A histidine on one strand of the target, a DUF2188 domain-containing protein from Bradyrhizobium, sat where the two chains of a designed antibody Fv met. Its ring can both pack and hydrogen-bond, and it did both.

Target sequence: MARIQHIVTLHNDEWTVVVNGKHSAPYATQKEAIRAAVDAAHADGKAGHDAQVLVQRENHQFRMEWTYGHDPYPPAG

Starting design: VH: EVQLVESGGGLVQPGGSLRLSCAASGFTSDNGGTHWVRQAPGKGLEWVASIFLILQETYYADSVKGRFTISADTSKNTAYLQMNSLRAEDTAVYYCARDGENGMDYWGQGTLVTVSS VL: DIQMTQSPSSLSASVGDRVTITCRASQRNIGGNSVAWYQQKPGKAPKLLIYSASNLQSGVPSRFSGSRSGTDFTLTISSLQPEDFATYYCQQALELSQLTFGQGTKVEIK

Predicted complex (target, then binder):
């Protein structure tokens, strides 16, 4: 059982999801990147991993957005 | 109590190398970045480099790319700046800074690097 | 690359004056409220004042405020106090590869 973090970050003016140091293809909006990260983290959680989503705030800090087994899926709102 | 302590500054000849250390204590999370910011005598702040462990990524200002390397040893809660091919214009006080909740909330005291013949 | 251009580079003011410092981001594509403001006194490390353009950091006096209009960001001190004589820097705080500072604005006693 491994911790897998899906990190939503702004990279070259595009939103991406980073897992183990590897960037996804870009998303047009933060909201779209967050949903993709939650979907992927949910799949990892179902596979038995400790899965989380973190999101870059409007500054360069990161907040916990979604945790498998704690937050609902699909995400509310 | 959160603290950052820089060390490793000193006098070095052009073309030389120097390694700065930033020892951190009292932090409970590594969700933010660790940064080096320098200030030449009588000048403004210049961002130099950042490491974001959560992303496994490092970033550099153009003025130092290829010469400086930021790294971290999480077991020692310490970040490093390896500075190679030093030039006179690299003379500055080097601050290490670490992200808090809203920005670079935590700063060390600075360590002076002087690059001179 | 994102450049942060501050003005003025320096100003002289009296205790009680209203002081306004501006910072312009070179690129509109950074979007949102992605600027922080820092205060630095001689011989000291910088101190965060304002984050996300307009939010006051905890422990910072309410006479400090920040605002945004497009790519222009403003720091205002409503009534300057003796302890506010310092140098102020804006910083681009969103694009992680370019956490660049403005050139600084030195606020001096008149």
């Amino acid at each position: 059982m491994a911790r897998i973090q899906h990190i939503v970050t702004l990279h070259n003016d595009e939103w991406t999801v980073v897992v183990n140091g590897k960037h996804s293809a870009p998303y047009a909006t933060q909201k779209e990147a967050i949903r993709a990260a939650v979907d992927a983290a949910h799949a990892d959680g179902k596979a038995g991993h400790d899965a989380q989503v973190l999101v870059q705030r409007e500054n360069h800090q990161f907040r916990m957005e979604w945790t498998y087994g704690h937050d609902p899926y699909p995400p509310a709102g | 109590e959160v603290q950052l302590v820089e060390s490793g500054g000193g006098l070095v000849q052009p073309g030389g190398s120097l390694r700065l250390s930033c020892a951190a204590s009292g932090f409970t999370s590594d969700n933010g970045g660790t940064h080096w910011v320098r200030q030449a005598p009588g000048k403004g702040l210049e961002w130099v480099a950042s490491i974001f462990l959560i992303l496994q990524e490092t970033y550099y200002a153009d003025s130092v790319k290829g010469r400086f390397t930021i790294s971290a040893d999480t077991s020692k809660n310490t970040a490093y700046l390896q500075m190679n091919s030093l030039r006179a214009e690299d003379t500055a006080v080097y601050y290490c800074a670490r992200d808090g909740e809203n920005g670079m909330d935590y700063w060390g005291q600075g360590t002076l690097v002087t690059v001179s013949s | 690359d994102i450049q942060m251009t501050q003005s003025p580079s320096s100003l002289s003011a009296s205790v009680g004056d209203r002081v306004t410092i501006t910072c312009r981001a070179s690129q509109r594509n950074i979007g949102g409220n992605s600027v922080a403001w820092y205060q630095q006194k001689p011989g000291k490390a910088p101190k965060l004042l304002i984050y996300s353009a307009s939010n006051l950091q905890s422990g910072v006096p309410s006479r400090f405020s920040g605002s945004r209009s497009g790519t222009d960001f403003t720091l205002t001190i409503s009534s300057l106090q003796p302890e506010d004589f310092a140098t102020y820097y804006c910083q681009q705080a969103l694009e992680l590869s370019q956490l660049t500072f403005g050139q600084g604005t030195k606020v001096e006693i008149k």

Numbering runs sequentially along each chain. Antibody residues are labelled heavy or light, and all others belong to the target. Every structure and outcome was computed by comparing modelled complexes, not measured.

That histidine, H60, met heavy D99 and light CDR-L3. Heavy CDR-H2 covered a hydrophobic patch formed by I7, V18 and F62, while the light chain reached the loops carrying D13 and E58.

## Step 1: Heavy 59, light 34

Heavy Y59I with light S34L was predicted to impair binding, so the starting design remained the current lead. Heavy 59 had no steady contact in either form, and light 34 only grazed E58 before and after. The contacts left the decline unexplained.

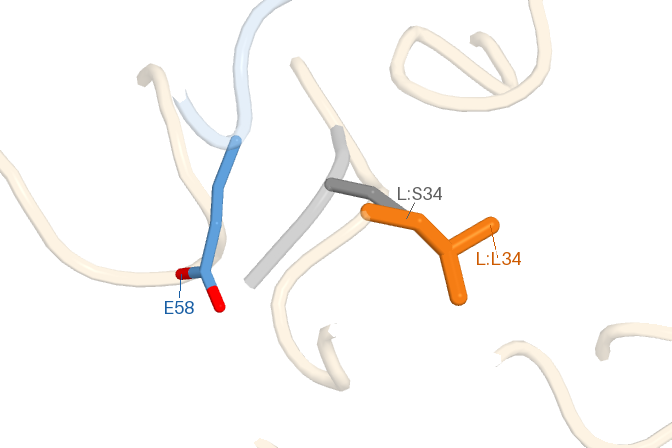
Light S34L beside E58, with the old side chain in gray, the new in orange and target residues in blue. Here and below, any dashes link polar atoms that lie close in one sampled model; the discussion ignores those that don't recur across predictions.

## Step 2: Heavy 100 and 102

With heavy G100A and N102V, predicted affinity was lower. The alanine gained a backbone hydrogen bond to Q61, but valine, lacking a polar side chain, lost asparagine's bond to R57. Heavy E101 also let go of R57, and these losses may have outweighed the gains.

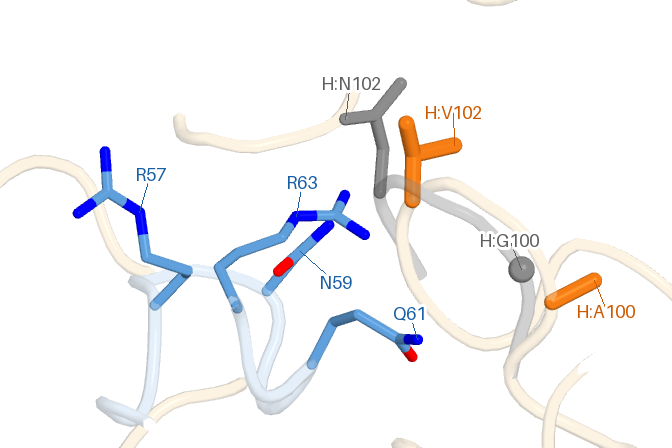
Heavy G100A and N102V near R57, N59 and Q61.

## Step 3: Heavy 35 and 101

Heavy H35Y and E101T were predicted to weaken binding. The longer tyrosine packed against H60 and hydrogen-bonded to it, but light A93 lost a bond there, and heavy 101 lost its backbone bond to R57. Reaching H60 may simply have displaced an existing partner.

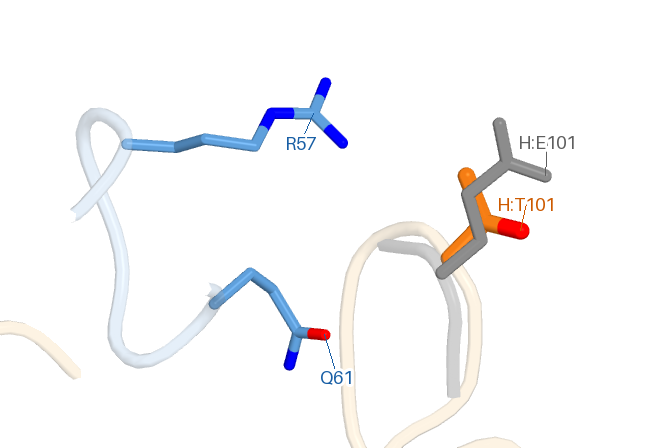
Heavy E101T beside R57 and Q61.

## Step 4: Heavy 55, light 30

Predicted affinity fell with heavy L55Q and light I30S. Leucine had covered I7, T9, V18 and F62, whereas glutamine kept only I7 and F62. A polar amide probably suited this greasy patch poorly, and the serine's new backbone bond to D13 did not rescue the pair.

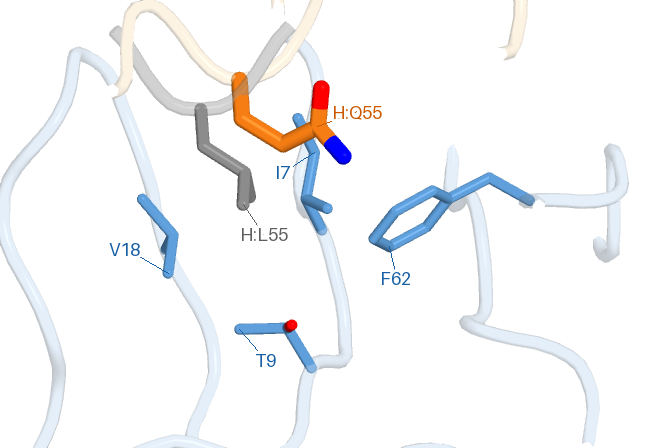
Heavy L55Q against I7, T9, V18 and F62.

## Step 5: Heavy 99, light 29

Heavy D99K plus light N29Y gave far lower predicted affinity. The original residues had hydrogen-bonded to H60 and D13, respectively, and the variant could not be placed reliably. Swapping an acid for a long, positive side chain beside H60 was a plausible cause, though the tyrosine could also have been responsible.

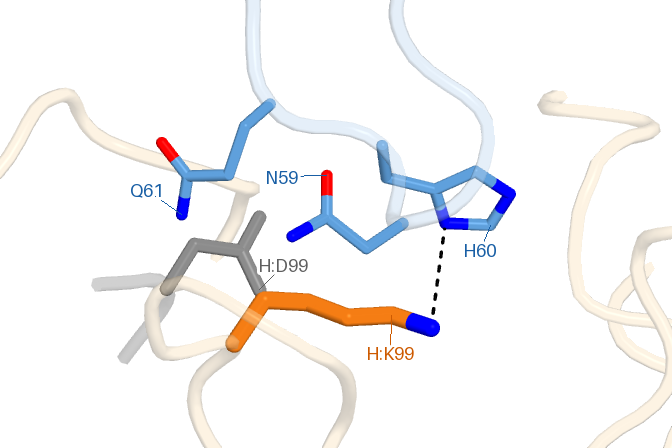
Heavy D99K near N59, H60 and Q61.

## Step 6: Light 52 and 94

Light S52A and L94Y left predicted affinity about level, and neither was kept. Light 52 remained peripheral. Tyrosine reproduced leucine's packing on L10 and E58 and its backbone bond to Q56, so the larger ring fitted without finding new partners.

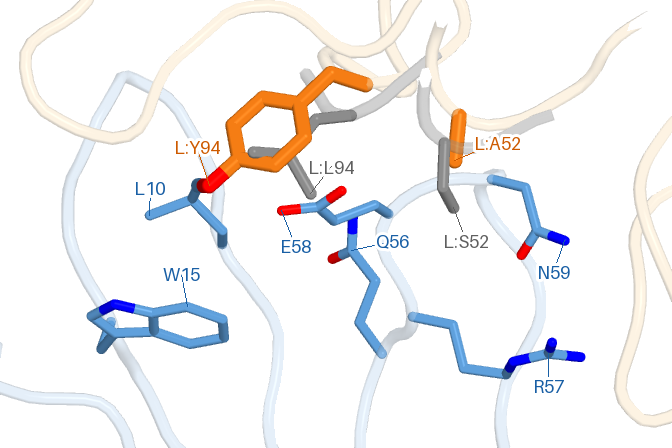
Light L94Y and S52A near L10, Q56, E58 and N59.

## Step 7: Heavy 103, light 52

Heavy G103R with light S52T was predicted to impair binding severely. The glycine had just brushed H60 and Q61, and the serine E58 and N59. No dependable complex emerged, perhaps because arginine needed room that glycine had not.

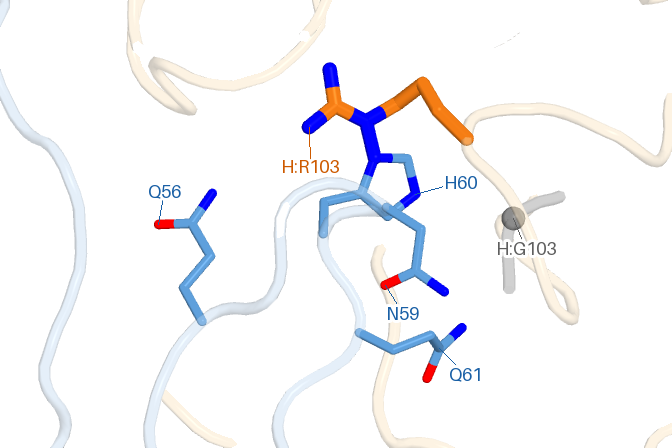
Heavy G103R near H60 and Q61.

## Step 8: Heavy 55, light 95

Heavy L55I and light E95D raised predicted affinity, and this design became the current lead. Isoleucine stayed on I7 and V18, though it left T9 and F62. The shorter aspartate kept glutamate's bond to the N12 backbone, added the D13 backbone and packed on H11, despite D13's like charge nearby.

Heavy Y59 also engaged H11, and light L96 paired backbones with L10. A closer fit along this stretch probably explained the gain.

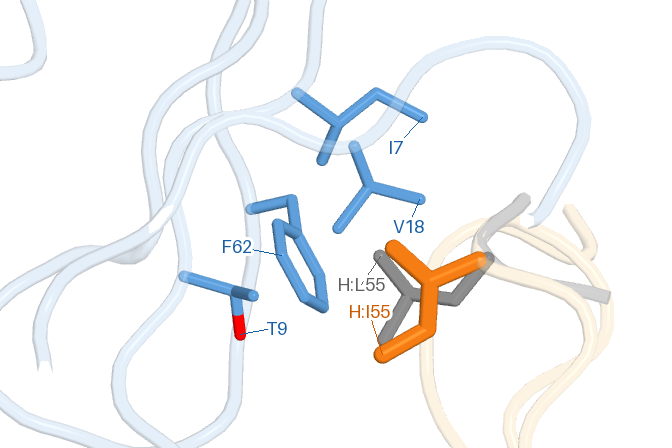
Heavy L55I against I7, T9, V18 and F62.

## Step 9: Heavy 55, light 95

Predicted affinity dropped sharply with heavy I55W and light D95H. Rings replaced the compact residues that had fitted I7 and V18 and bonded to the N12 and D13 backbone. Crowding was possible at either site, but no trustworthy pose showed where.

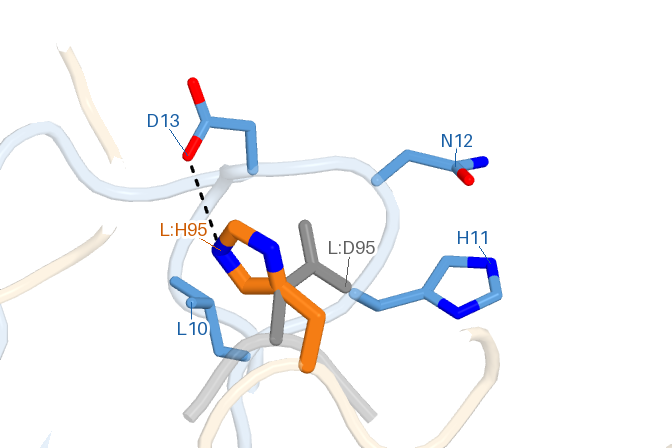
Light D95H beside L10, H11, N12 and D13.

## Step 10: Light 32 and 98

Light G32K and Q98Y were predicted to improve binding, and both joined the current lead. Where glycine had made no steady contact, lysine packed on L10, formed a salt bridge with D13 and bonded to its backbone. Light 98 stayed clear of the target, making lysine the likelier contributor. The gain came despite heavy E101 and N102 losing their bonds to R57.

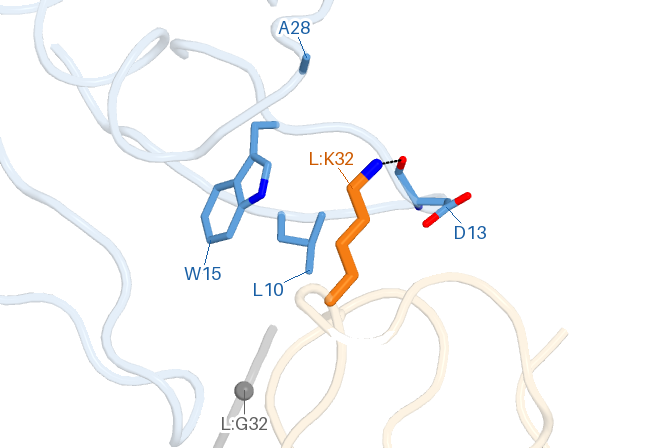
Light G32K near L10, D13 and W15, with the old binder laid onto the new pose.

## Step 11: Light 93 and 94

For light A93N with L94Y, predicted affinity was lower. Tyrosine reached W15 and asparagine bonded to N59, but alanine's backbone pairing with H60 disappeared. Light K32 also lost its grip on L10 and D13, suggesting that the larger residue at light 93 had unsettled the surrounding loops.

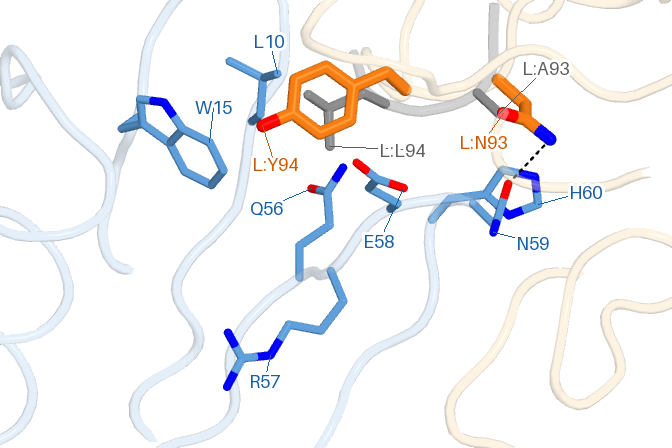
Light A93N and L94Y near W15, N59 and H60.

## Step 12: Light 97 and 99

Light S97N and L99D brought a steep fall in predicted affinity. Serine had bonded to N12 and its backbone, while asparagine merely packed on H11. Aspartate traded leucine's packing on H60 for a hydrogen bond. Heavy CDR-H2 lost contacts with I7, V18 and G21 too, hinting that the whole interface had shifted.

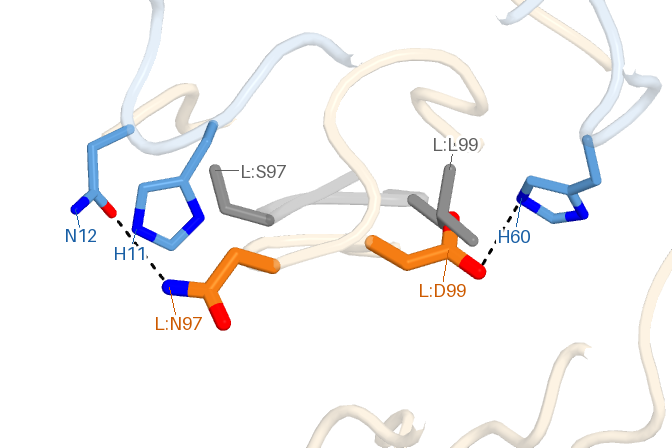
Light S97N and L99D near H11, N12 and H60.

## Step 13: Light 31 and 94

Predicted affinity was higher with light G31D and L94Y, which both entered the current lead. Aspartate only skimmed W15, where glycine had no steady contact. Tyrosine extended leucine's packing on L10 and E58 to W15, Q56 and R57, while light Q27 bonded to D13 and heavy Q56 to N20. Given steps 6 and 11, the ring's value apparently depended on its neighbours.

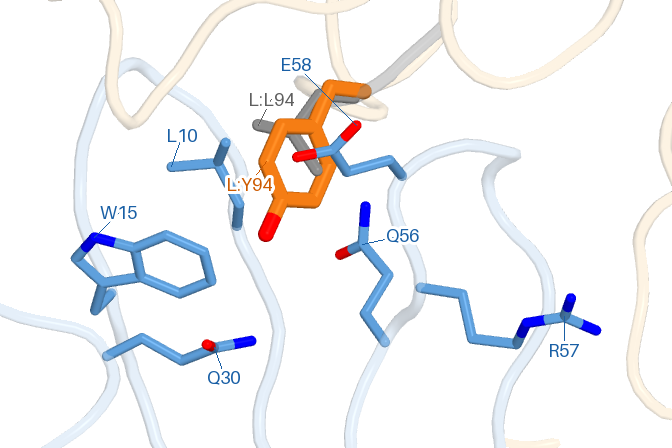
Light L94Y among L10, W15, Q56, R57 and E58.

## Step 14: Heavy 32, light 94

Heavy G32D and light Y94T were predicted to impair binding. Heavy 32 lost its faint touch on Q61. Threonine kept the backbone bond to Q56 and bonded to the E58 backbone, but packed only on E58. It was probably too small to span the surface tyrosine had covered.

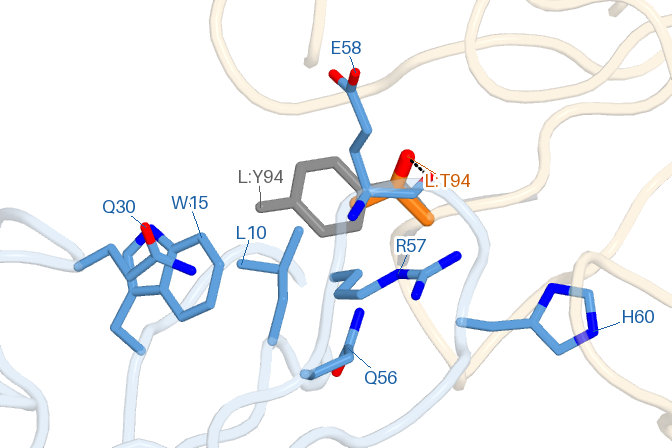
Light Y94T near L10, W15, Q56 and E58.

## Step 15: Heavy 31, light 34

Heavy N31K with light S34I made little difference to predicted affinity and was set aside. Heavy 31 stayed marginal near F62. Isoleucine packed on E58 but lost the hydrogen bond serine had by then acquired, and light K32's salt bridge vanished. The contacts did not explain why this cost so little.

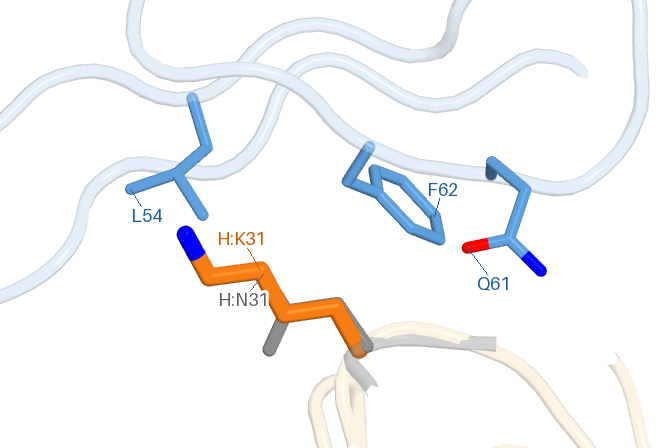
Heavy N31K near L54, Q61 and F62.

## Step 16: Light 32 and 95

Light K32L and D95R lowered predicted affinity. Leucine kept none of lysine's contacts. Arginine formed its own salt bridge with D13 but gave up aspartate's bonds to the loop backbone, and light L96 lost its pairing with L10. Opposite charge alone seemed a poor substitute for that close fit.

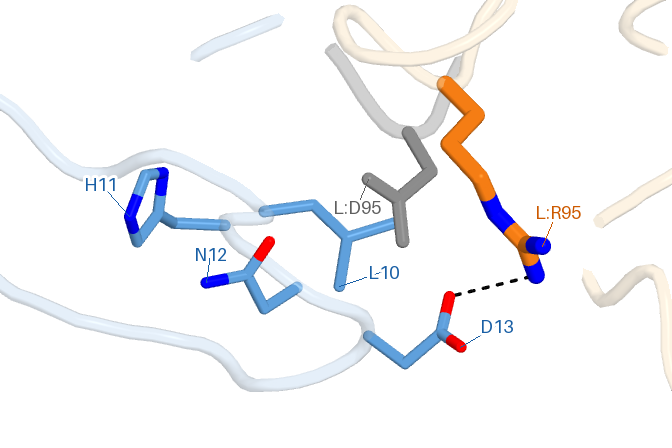
Light D95R beside L10, H11, N12 and D13.

## What the predictions favored

The best design came from step 13. It carried heavy L55I and light G31D, G32K, L94Y, E95D and Q98Y, with a confidently modelled interface and far higher predicted affinity than the start.

Final design: VH: EVQLVESGGGLVQPGGSLRLSCAASGFTSDNGGTHWVRQAPGKGLEWVASIFLIIQETYYADSVKGRFTISADTSKNTAYLQMNSLRAEDTAVYYCARDGENGMDYWGQGTLVTVSS VL: DIQMTQSPSSLSASVGDRVTITCRASQRNIDKNSVAWYQQKPGKAPKLLIYSASNLQSGVPSRFSGSRSGTDFTLTISSLQPEDFATYYCQQAYDLSYLTFGQGTKVEIK

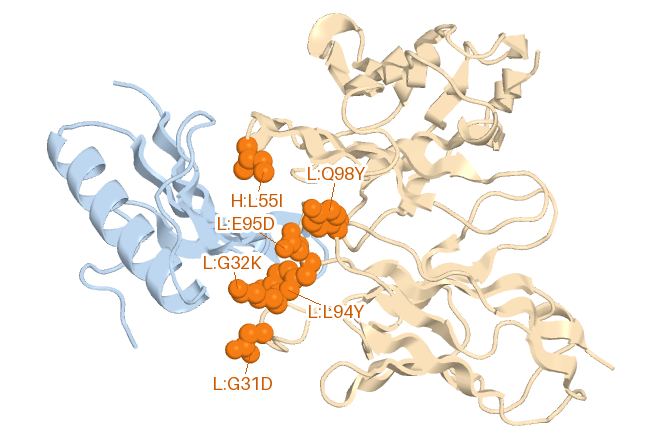
The whole final complex, with the target in pale blue, the binder in pale orange and changed side chains as orange spheres.

Because changes came in pairs, individual preferences remained inferences. The predictions favored aliphatic side chains at heavy 54 and 55 over I7, V18 and F62. Around H60, they favored keeping aspartate at heavy 99, alanine at light 93 and leucine at light 96.

Along L10 to D13, they favored short hydrogen-bonding residues at light 95 and 97, tyrosine at heavy 59 against H11, and lysine at light 32 reaching D13. Tyrosine at light 94 could bridge L10, W15 and E58 when its neighbours allowed.

The models argued against polar or oversized residues at heavy 55, long basic residues at heavy 99 and 103, and an acid at light 99. Above all, they disfavored new contacts bought at the expense of backbone hydrogen bonds around L10 to D13 and H60.